Designing a nanobody against TsaE

The binder covered a patch of bacterial TsaE, a tRNA threonylcarbamoyladenosine biosynthesis protein, where a helical surface of aromatic, aliphatic and acidic side chains adjoins a loop of hydrophobic residues and lysines. All structures and binding effects described here were computed rather than measured.

Target sequence: MKKVSNSVTSTLKIGRIISRHLQPGDIILLYGALGAGKTVLAKGIAQGLGISKDKVISPTFVLLRVHKGKHPLHHFDFYRLKAPHDILALGYEEYFYSEGITLIEWPERLKFLLPKEFLKIKLSAKAANSRVLEFIARGPAYKRLLGKFNEDLRD

Starting nanobody: EVQLVESGGGLVQPGGSLRLSCAASGVLFNVIIMGWFRQAPGKGREFVATHLNYEGIDRTNYADSVKGRFTISRDNAGNSVYLQMNSLRAEDTAVYYCLFVAGVDDSNPYSYRYWGQGTQVTVSS

The predicted pose of the binder on its target:
Amino acid sequence: MKKVSNSVTSTLKIGRIISRHLQPGDIILLYGALGAGKTVLAKGIAQGLGISKDKVISPTFVLLRVHKGKHPLHHFDFYRLKAPHDILALGYEEYFYSEGITLIEWPERLKFLLPKEFLKIKLSAKAANSRVLEFIARGPAYKRLLGKFNEDLRD
Amino acid sequence: EVQLVESGGGLVQPGGSLRLSCAASGVLFNVIIMGWFRQAPGKGREFVATHLNYEGIDRTNYADSVKGRFTISRDNAGNSVYLQMNSLRAEDTAVYYCLFVAGVDDSNPYSYRYWGQGTQVTVSS
Repeated sequence: MKKVSNSVTSTLKIGRIISRHLQPGDIILLYGALGAGKTVLAKGIAQGLGISKDKVISPTFVLLRVHKGKHPLHHFDFYRLKAPHDILALGYEEYFYSEGITLIEWPERLKFLLPKEFLKIKLSAKAANSRVLEFIARGPAYKRLLGKFNEDLRD
Repeated sequence: EVQLVESGGGLVQPGGSLRLSCAASGVLFNVIIMGWFRQAPGKGREFVATHLNYEGIDRTNYADSVKGRFTISRDNAGNSVYLQMNSLRAEDTAVYYCLFVAGVDDSNPYSYRYWGQGTQVTVSS
């Protein structure tokens, strides 16, 4: 599924709509270059969970930030991850496999630790103020989730 | 068709001990993580303990609430994990779930997660 966003406000709105159907244990992978809008989308998701978007800062240097909302939000950023050792030292399994919604920027750094089932969102520039958001579901629960997003994001 | 089977749950008095066991039925490859999670009524699934073995790294992690009371161990022959639970408290009452995470070969970026069906632990006087 592809959607186009022409503004920061539109990307925030997409994030809020996505959050309506998220359940504890859901894993969301955010792909895209620096500046593609991954953190803006994360702010929208957090806002829909009752977390102030102003508290959502990319955890690039600390690898993980946890926010309390309707559900716990585990916000990972693996941009600076140099080896799988860094994530193993973090004890990531405590977050990936327990209650909460897990949101991962730069998930390609996980390699063999990448979960088999997830929702993937790839952000790419279409024009200066325009982004394409591509949604890919892996696993039956995420395919059902994506179907609900399709209905809510239909123009 | 791998199944994880937990055993060793039951009713125990506060301060008592239980030992949980979990065994895989079937063939597993490259098991990286063996662990225990728990879920009390009306609460989410909570981390308890993991044993990690990956590329020469062999370590255990525990939730703060169980450190010094619980010990995770594994069978050297492979596919079994244990949780020794000492000094049990009422707040340890939960369904305990076993987790295995298998690594993938070099050409596959996915990990496989296997959950058990759960075993009830009840700590009550």

Residues are numbered sequentially along each chain, not by an antibody scheme. Each trial was made from, and compared with, the parent sequence, meaning the best design up to that point.

Trial 1. Together, L52P in CDR2 and S111H in CDR3 were predicted to impair binding. Binder Leu52 had rested against target Leu88, and binder Ser111 had hydrogen-bonded to the backbone of target Leu114. The variant could not be placed reliably. Proline may have distorted CDR2, or histidine may have crowded the backbone pairing.

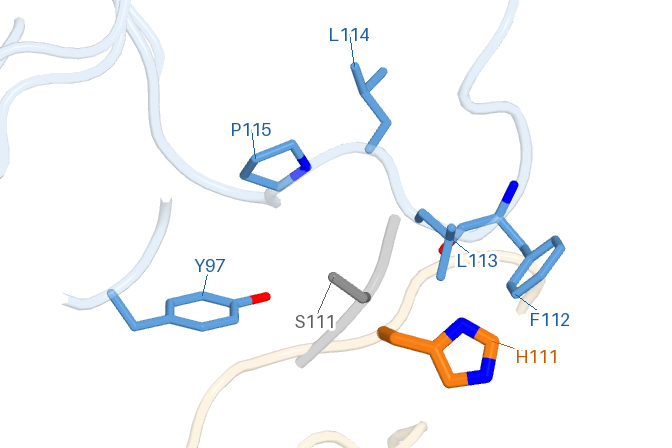
S111H, overlaid on the parent's pose near target Leu113 and Leu114, with the old side chain gray, the new one orange and target residues blue. These views use one predicted model apiece and draw its polar contacts as dashes; a bond that most other predictions lack is treated as absent in the text.

Trial 2. The CDR3 replacement P109F was predicted to be harmful. The proline had only grazed target Lys111, Phe112 and Leu114. With no dependable model of the new complex, one can only suggest that its rigid ring helped shape the loop.

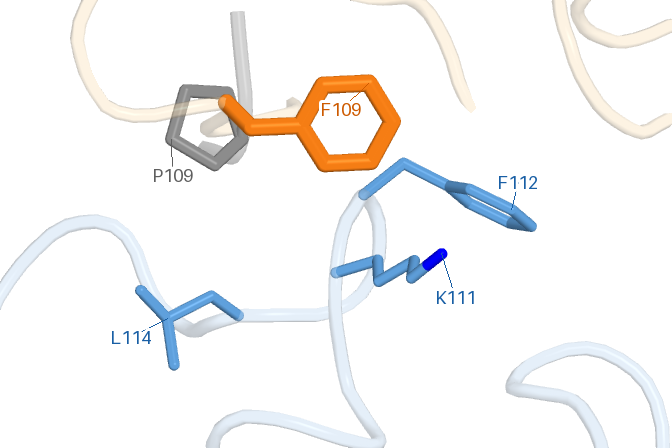
P109F beside target Lys111, Phe112 and Leu114.

Trial 3. For L52I alone, the predicted effect was negative. Leucine had packed against target Leu88, whereas the isoleucine variant's position was uncertain. The contacts did not explain why so conservative a change mattered in this parent.

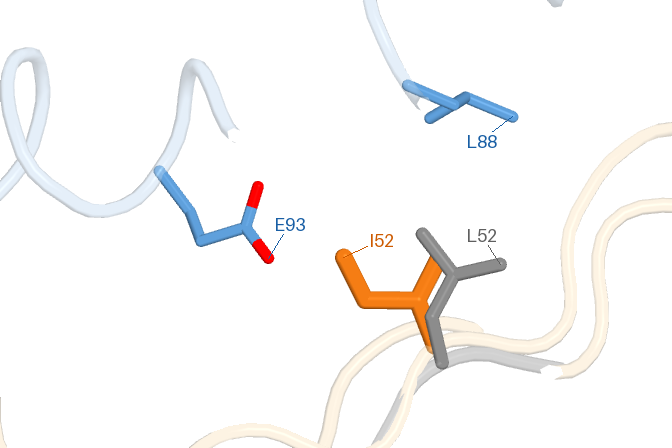
L52I, overlaid on the parent's pose, with target Leu88 and Glu93.

Trial 4. A variant carrying R59Y and Y110D was expected to be a weaker binder. In CDR2, Arg59 had hydrogen-bonded to the backbone of target Leu88. In CDR3, Tyr110 had lain against target Leu114, Lys116 and Phe118 and hydrogen-bonded to target Arg138. No clear binding arrangement emerged, and either replacement could have been responsible.

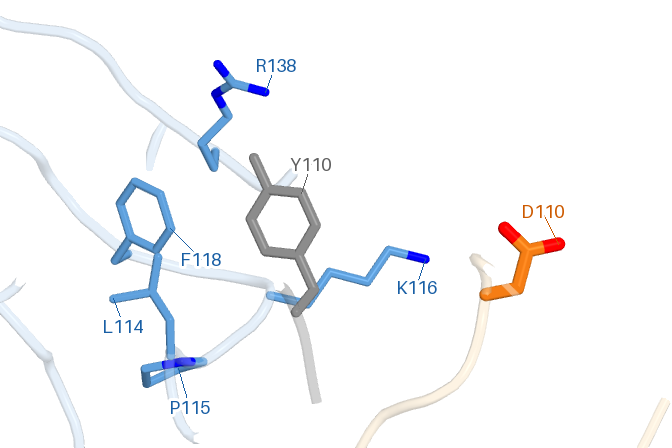
Y110D, overlaid on the parent's pose, among target Leu114, Lys116, Phe118 and Arg138.

Trial 5. On its own, Y110M was predicted to be deleterious, and it left the complex poorly defined. Methionine is hydrophobic but lacks tyrosine's flat ring and hydroxyl, so it probably could not reproduce both the packing and the hydrogen bond to target Arg138.

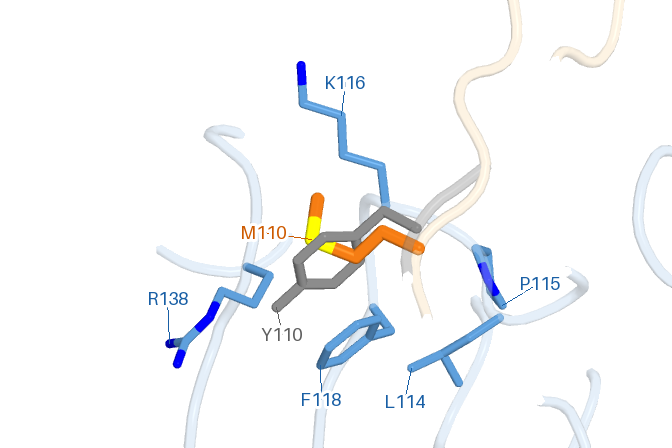
Y110M with target Leu114, Lys116, Phe118 and Arg138.

Trial 6. Combining Y54R with Y110L was predicted to impair binding. Tyr54 in CDR2 had covered target Leu88 and Phe112, a greasy surface unlikely to welcome a charge, while leucine removed the ring and hydroxyl of binder Tyr110. The model was inconclusive, and the two effects could not be separated.

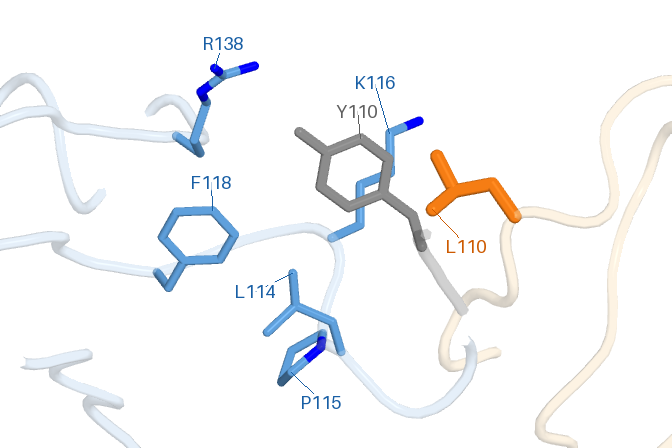
Y110L, overlaid on the parent's pose, near target Leu114, Lys116 and Phe118.

Trial 7. The neighboring CDR3 replacements S111T and Y112E were predicted to improve binding. Like serine, binder Thr111 paired backbone to backbone with target Leu114, and it added a similar bond to target Lys116 and packing against target Leu113. Where binder Tyr112 had simply leaned on Lys116, glutamate formed a salt bridge, plausibly a better use of that positive charge. Although binder Tyr54 lost contact with target Leu88, both replacements entered the parent sequence.

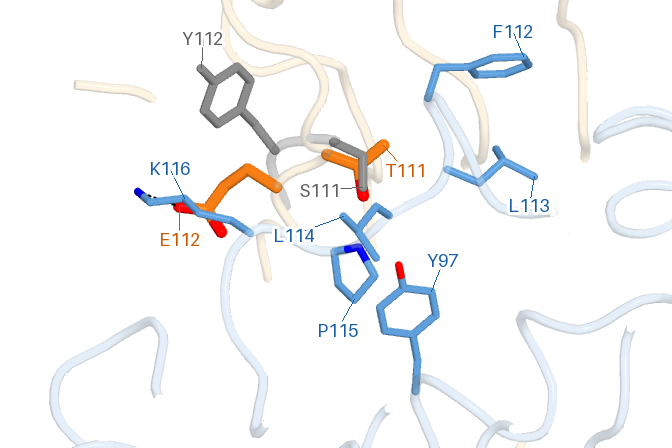
S111T and Y112E alongside target Leu113, Leu114 and Lys116.

Trial 8. The predicted effect of E55D with E112Y was strongly negative. Glu55 in CDR2 had lacked a steady partner, whereas binder Glu112 had supplied the salt bridge to target Lys116. Losing that charge pair was the likelier cause, but the variant had no trustworthy placement and E55D may have contributed.

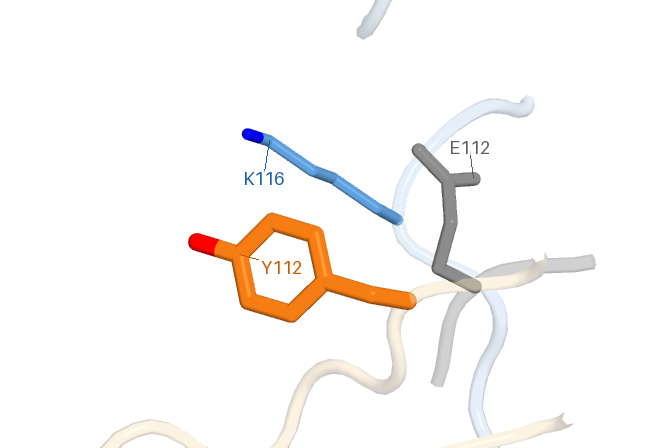
E112Y next to target Lys116.

Trial 9. L52I, now made in the parent containing Thr111 and Glu112, was predicted to be beneficial. Isoleucine kept leucine's contact with target Leu88, and Ile32 in CDR1 gained packing against target Phe112 and Leu113. The contrast with trial 3 suggested that this replacement depended on how CDR3 was anchored. It was carried forward.

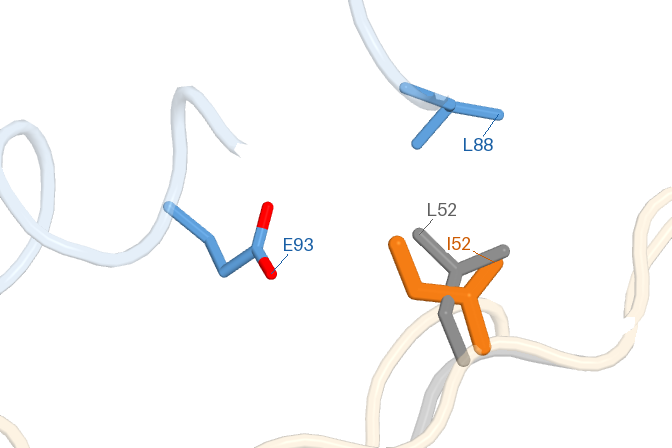
L52I facing target Leu88 and Glu93.

Trial 10. With T111W and E112V, the design was expected to be a much weaker binder, and its orientation was unresolved. Binder Thr111 had fitted closely along target Leu113, Leu114 and Lys116, probably leaving little room for tryptophan. Valine also removed the charge of binder Glu112, although that residue only brushed Lys116 in this parent's model.

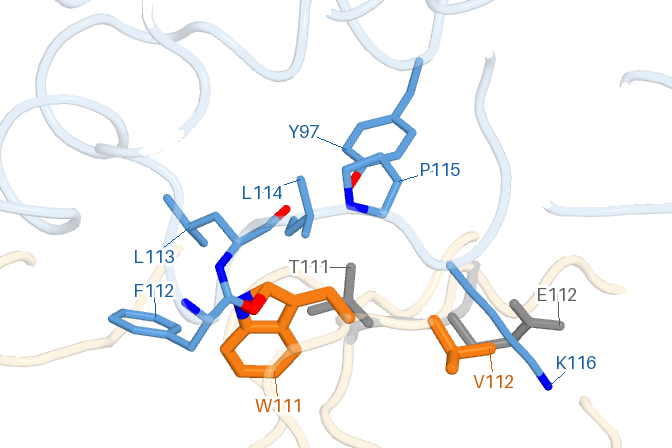
T111W and E112V along target Leu113, Leu114 and Lys116.

Trial 11. A102T in CDR3 was predicted to be harmful. Neither side chain touched the target consistently, so the effect was probably indirect, through loop shape. Binder Val104 gained contact with target Phe112, but binder Ile32 left target Leu113, binder Tyr110 left target Phe118, and binder Thr111 lost its backbone bond to target Lys116.

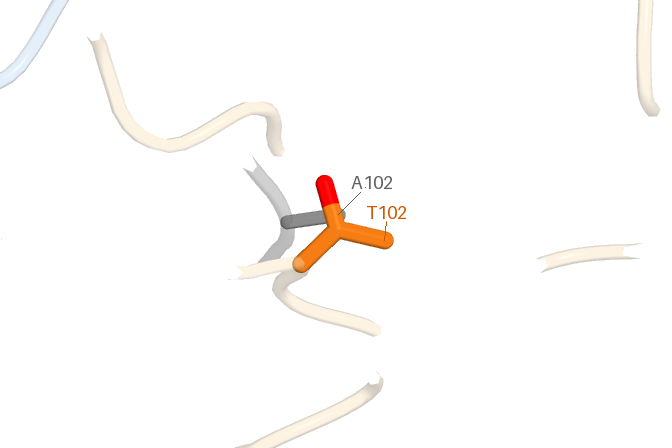
A102T, with no target residue close enough to be drawn.

Trial 12. The CDR3 pair L99G and Y110Q was predicted to impair binding severely. Binder Leu99 had packed against target Tyr97, and binder Tyr110 had spanned target Leu114, Pro115, Lys116 and Phe118 while hydrogen-bonding to Arg138. No convincing complex was obtained, perhaps because two separate patches lost hydrophobic surface at once.

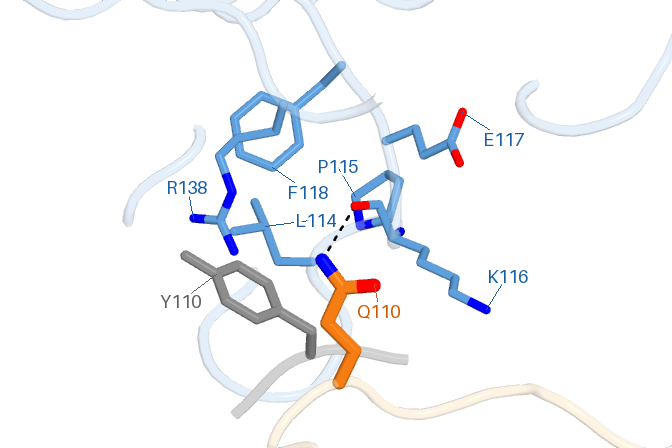
Y110Q near target Leu114, Pro115, Lys116, Phe118 and Arg138.

Trial 13. I57A with V104L was predicted to be neutral. In CDR2, Ile57 had contacted target His85 and Leu88, while alanine scarcely reached His85. In CDR3, Val104 had skimmed target Lys116, and leucine found no steady partner. These contacts seemed dispensable, and the parent sequence was retained.

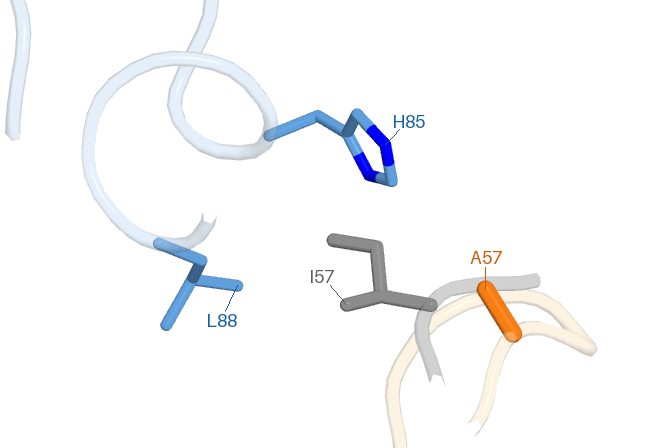
I57A beside target His85 and Leu88.

Trial 14. F29S in CDR1 and G103A in CDR3 were together predicted to be helpful. Binder position 29 had no lasting target contact before or after, but the methyl group of Ala103 met target Phe112, which glycine had not. Binder Pro109 also packed against Phe112, binder Thr111 bonded to its backbone, and binder Ile52 reached target Glu93. Meanwhile, binder Ile32 lost target Phe112 and Leu113, and binder Tyr110 lost target Leu114. CDR3 may have settled more snugly around Phe112, though neither replacement was tested alone. Both were kept.

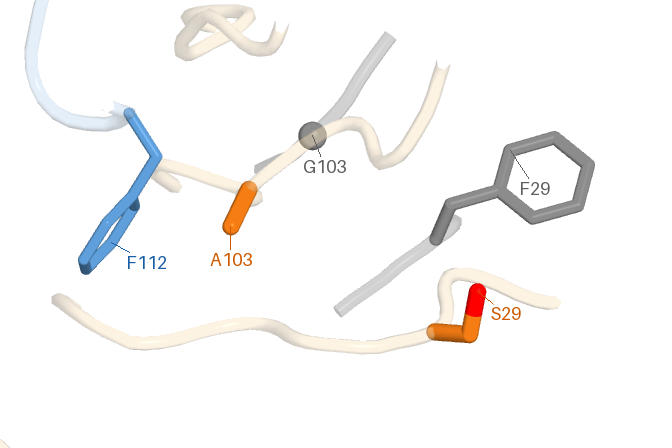
G103A and F29S, shown with target Phe112.

Trial 15. T111S was predicted to be harmless, with no clear gain. Serine preserved threonine's hydrogen bonds to the backbone of target Phe112, Leu113 and Leu114 and its packing on Leu113, while binder Ile32 regained Phe112. The methyl group thus appeared unnecessary here, hinting that Y112E mattered more in trial 7. The parent sequence kept threonine.

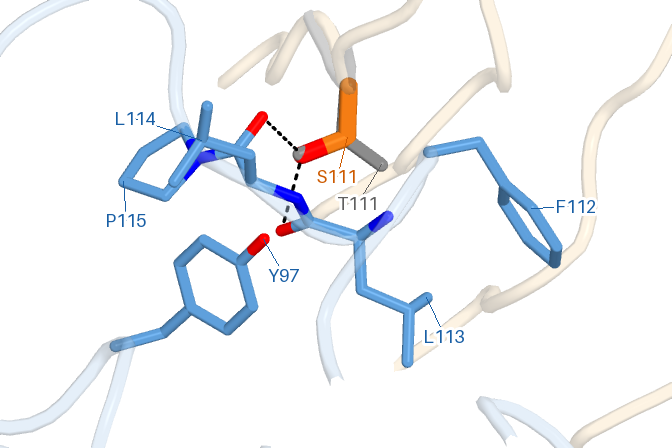
T111S along target Phe112, Leu113 and Leu114.

Trial 16. I33M in CDR1, combined with E112K, was predicted to be deleterious. Methionine kept isoleucine's contacts with target Tyr92 and Glu93 and added Tyr97. Binder Lys112, however, lost the salt bridge and may have been repelled by target Lys116. Binder Ile32 gained target Leu88 and Phe112, while binder Ile52 lost target Glu93 and binder Tyr54 lost Leu88. The charge reversal was a plausible cause, but was not isolated.

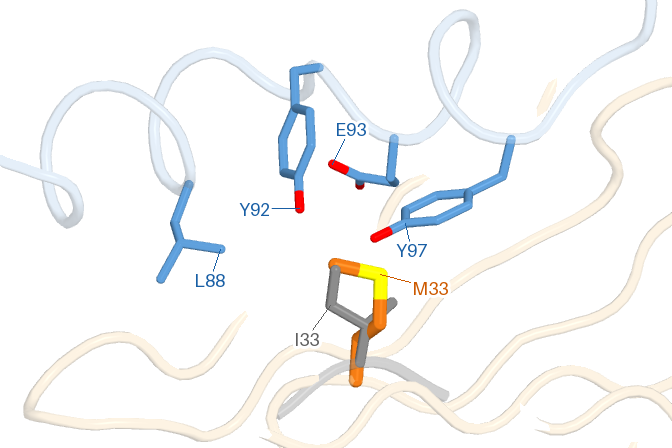
I33M among target Leu88, Tyr92, Glu93 and Tyr97.

The best design came from trial 14 and carried F29S, L52I, G103A, S111T and Y112E. It was expected to be a much stronger binder than the starting nanobody, and its interface was modelled with confidence.

Final nanobody: EVQLVESGGGLVQPGGSLRLSCAASGVLSNVIIMGWFRQAPGKGREFVATHINYEGIDRTNYADSVKGRFTISRDNAGNSVYLQMNSLRAEDTAVYYCLFVAAVDDSNPYTERYWGQGTQVTVSS

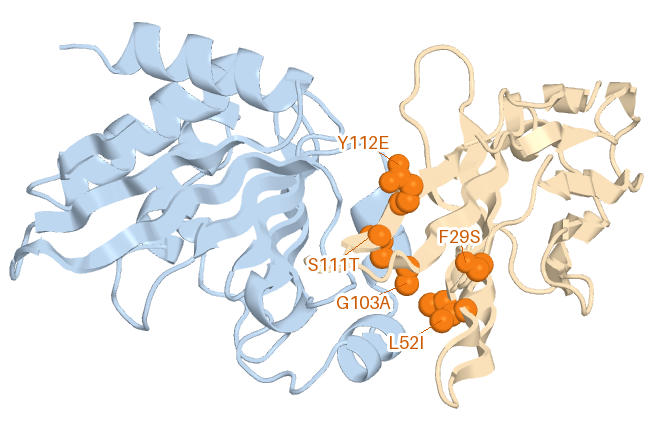
The whole final complex, with the target pale blue, the binder pale orange and side chains that differ from the start as orange spheres.

Along the target's Phe112 to Lys116 loop, the predictions favored a closely fitted CDR3: serine or threonine at binder position 111 for backbone hydrogen bonding, glutamate at 112 opposite Lys116, tyrosine at 110, and proline at 109 beside alanine at 103 against target Phe112.

On the helical surface, the favored design used largely hydrophobic cover. Binder Ile52 and Tyr54 met target Leu88, binder Ile33 met target Tyr92, and binder Phe37, Leu99, Val101, Arg113 and Trp115 surrounded target Tyr97. Binder Thr50 and Arg59 added hydrogen bonds to target Glu93 and the Leu88 backbone. Several of these binder positions were never varied, so their support came from the modelled contacts alone.

The predictions argued against replacing binder Tyr110, putting phenylalanine at 109 or enlarging Ala102 to threonine. Less directly, since these changes came in pairs, they disfavored bulky rings at binder position 111 and loss of the negative charge at 112. Even leucine versus isoleucine at binder position 52 depended on the surrounding sequence.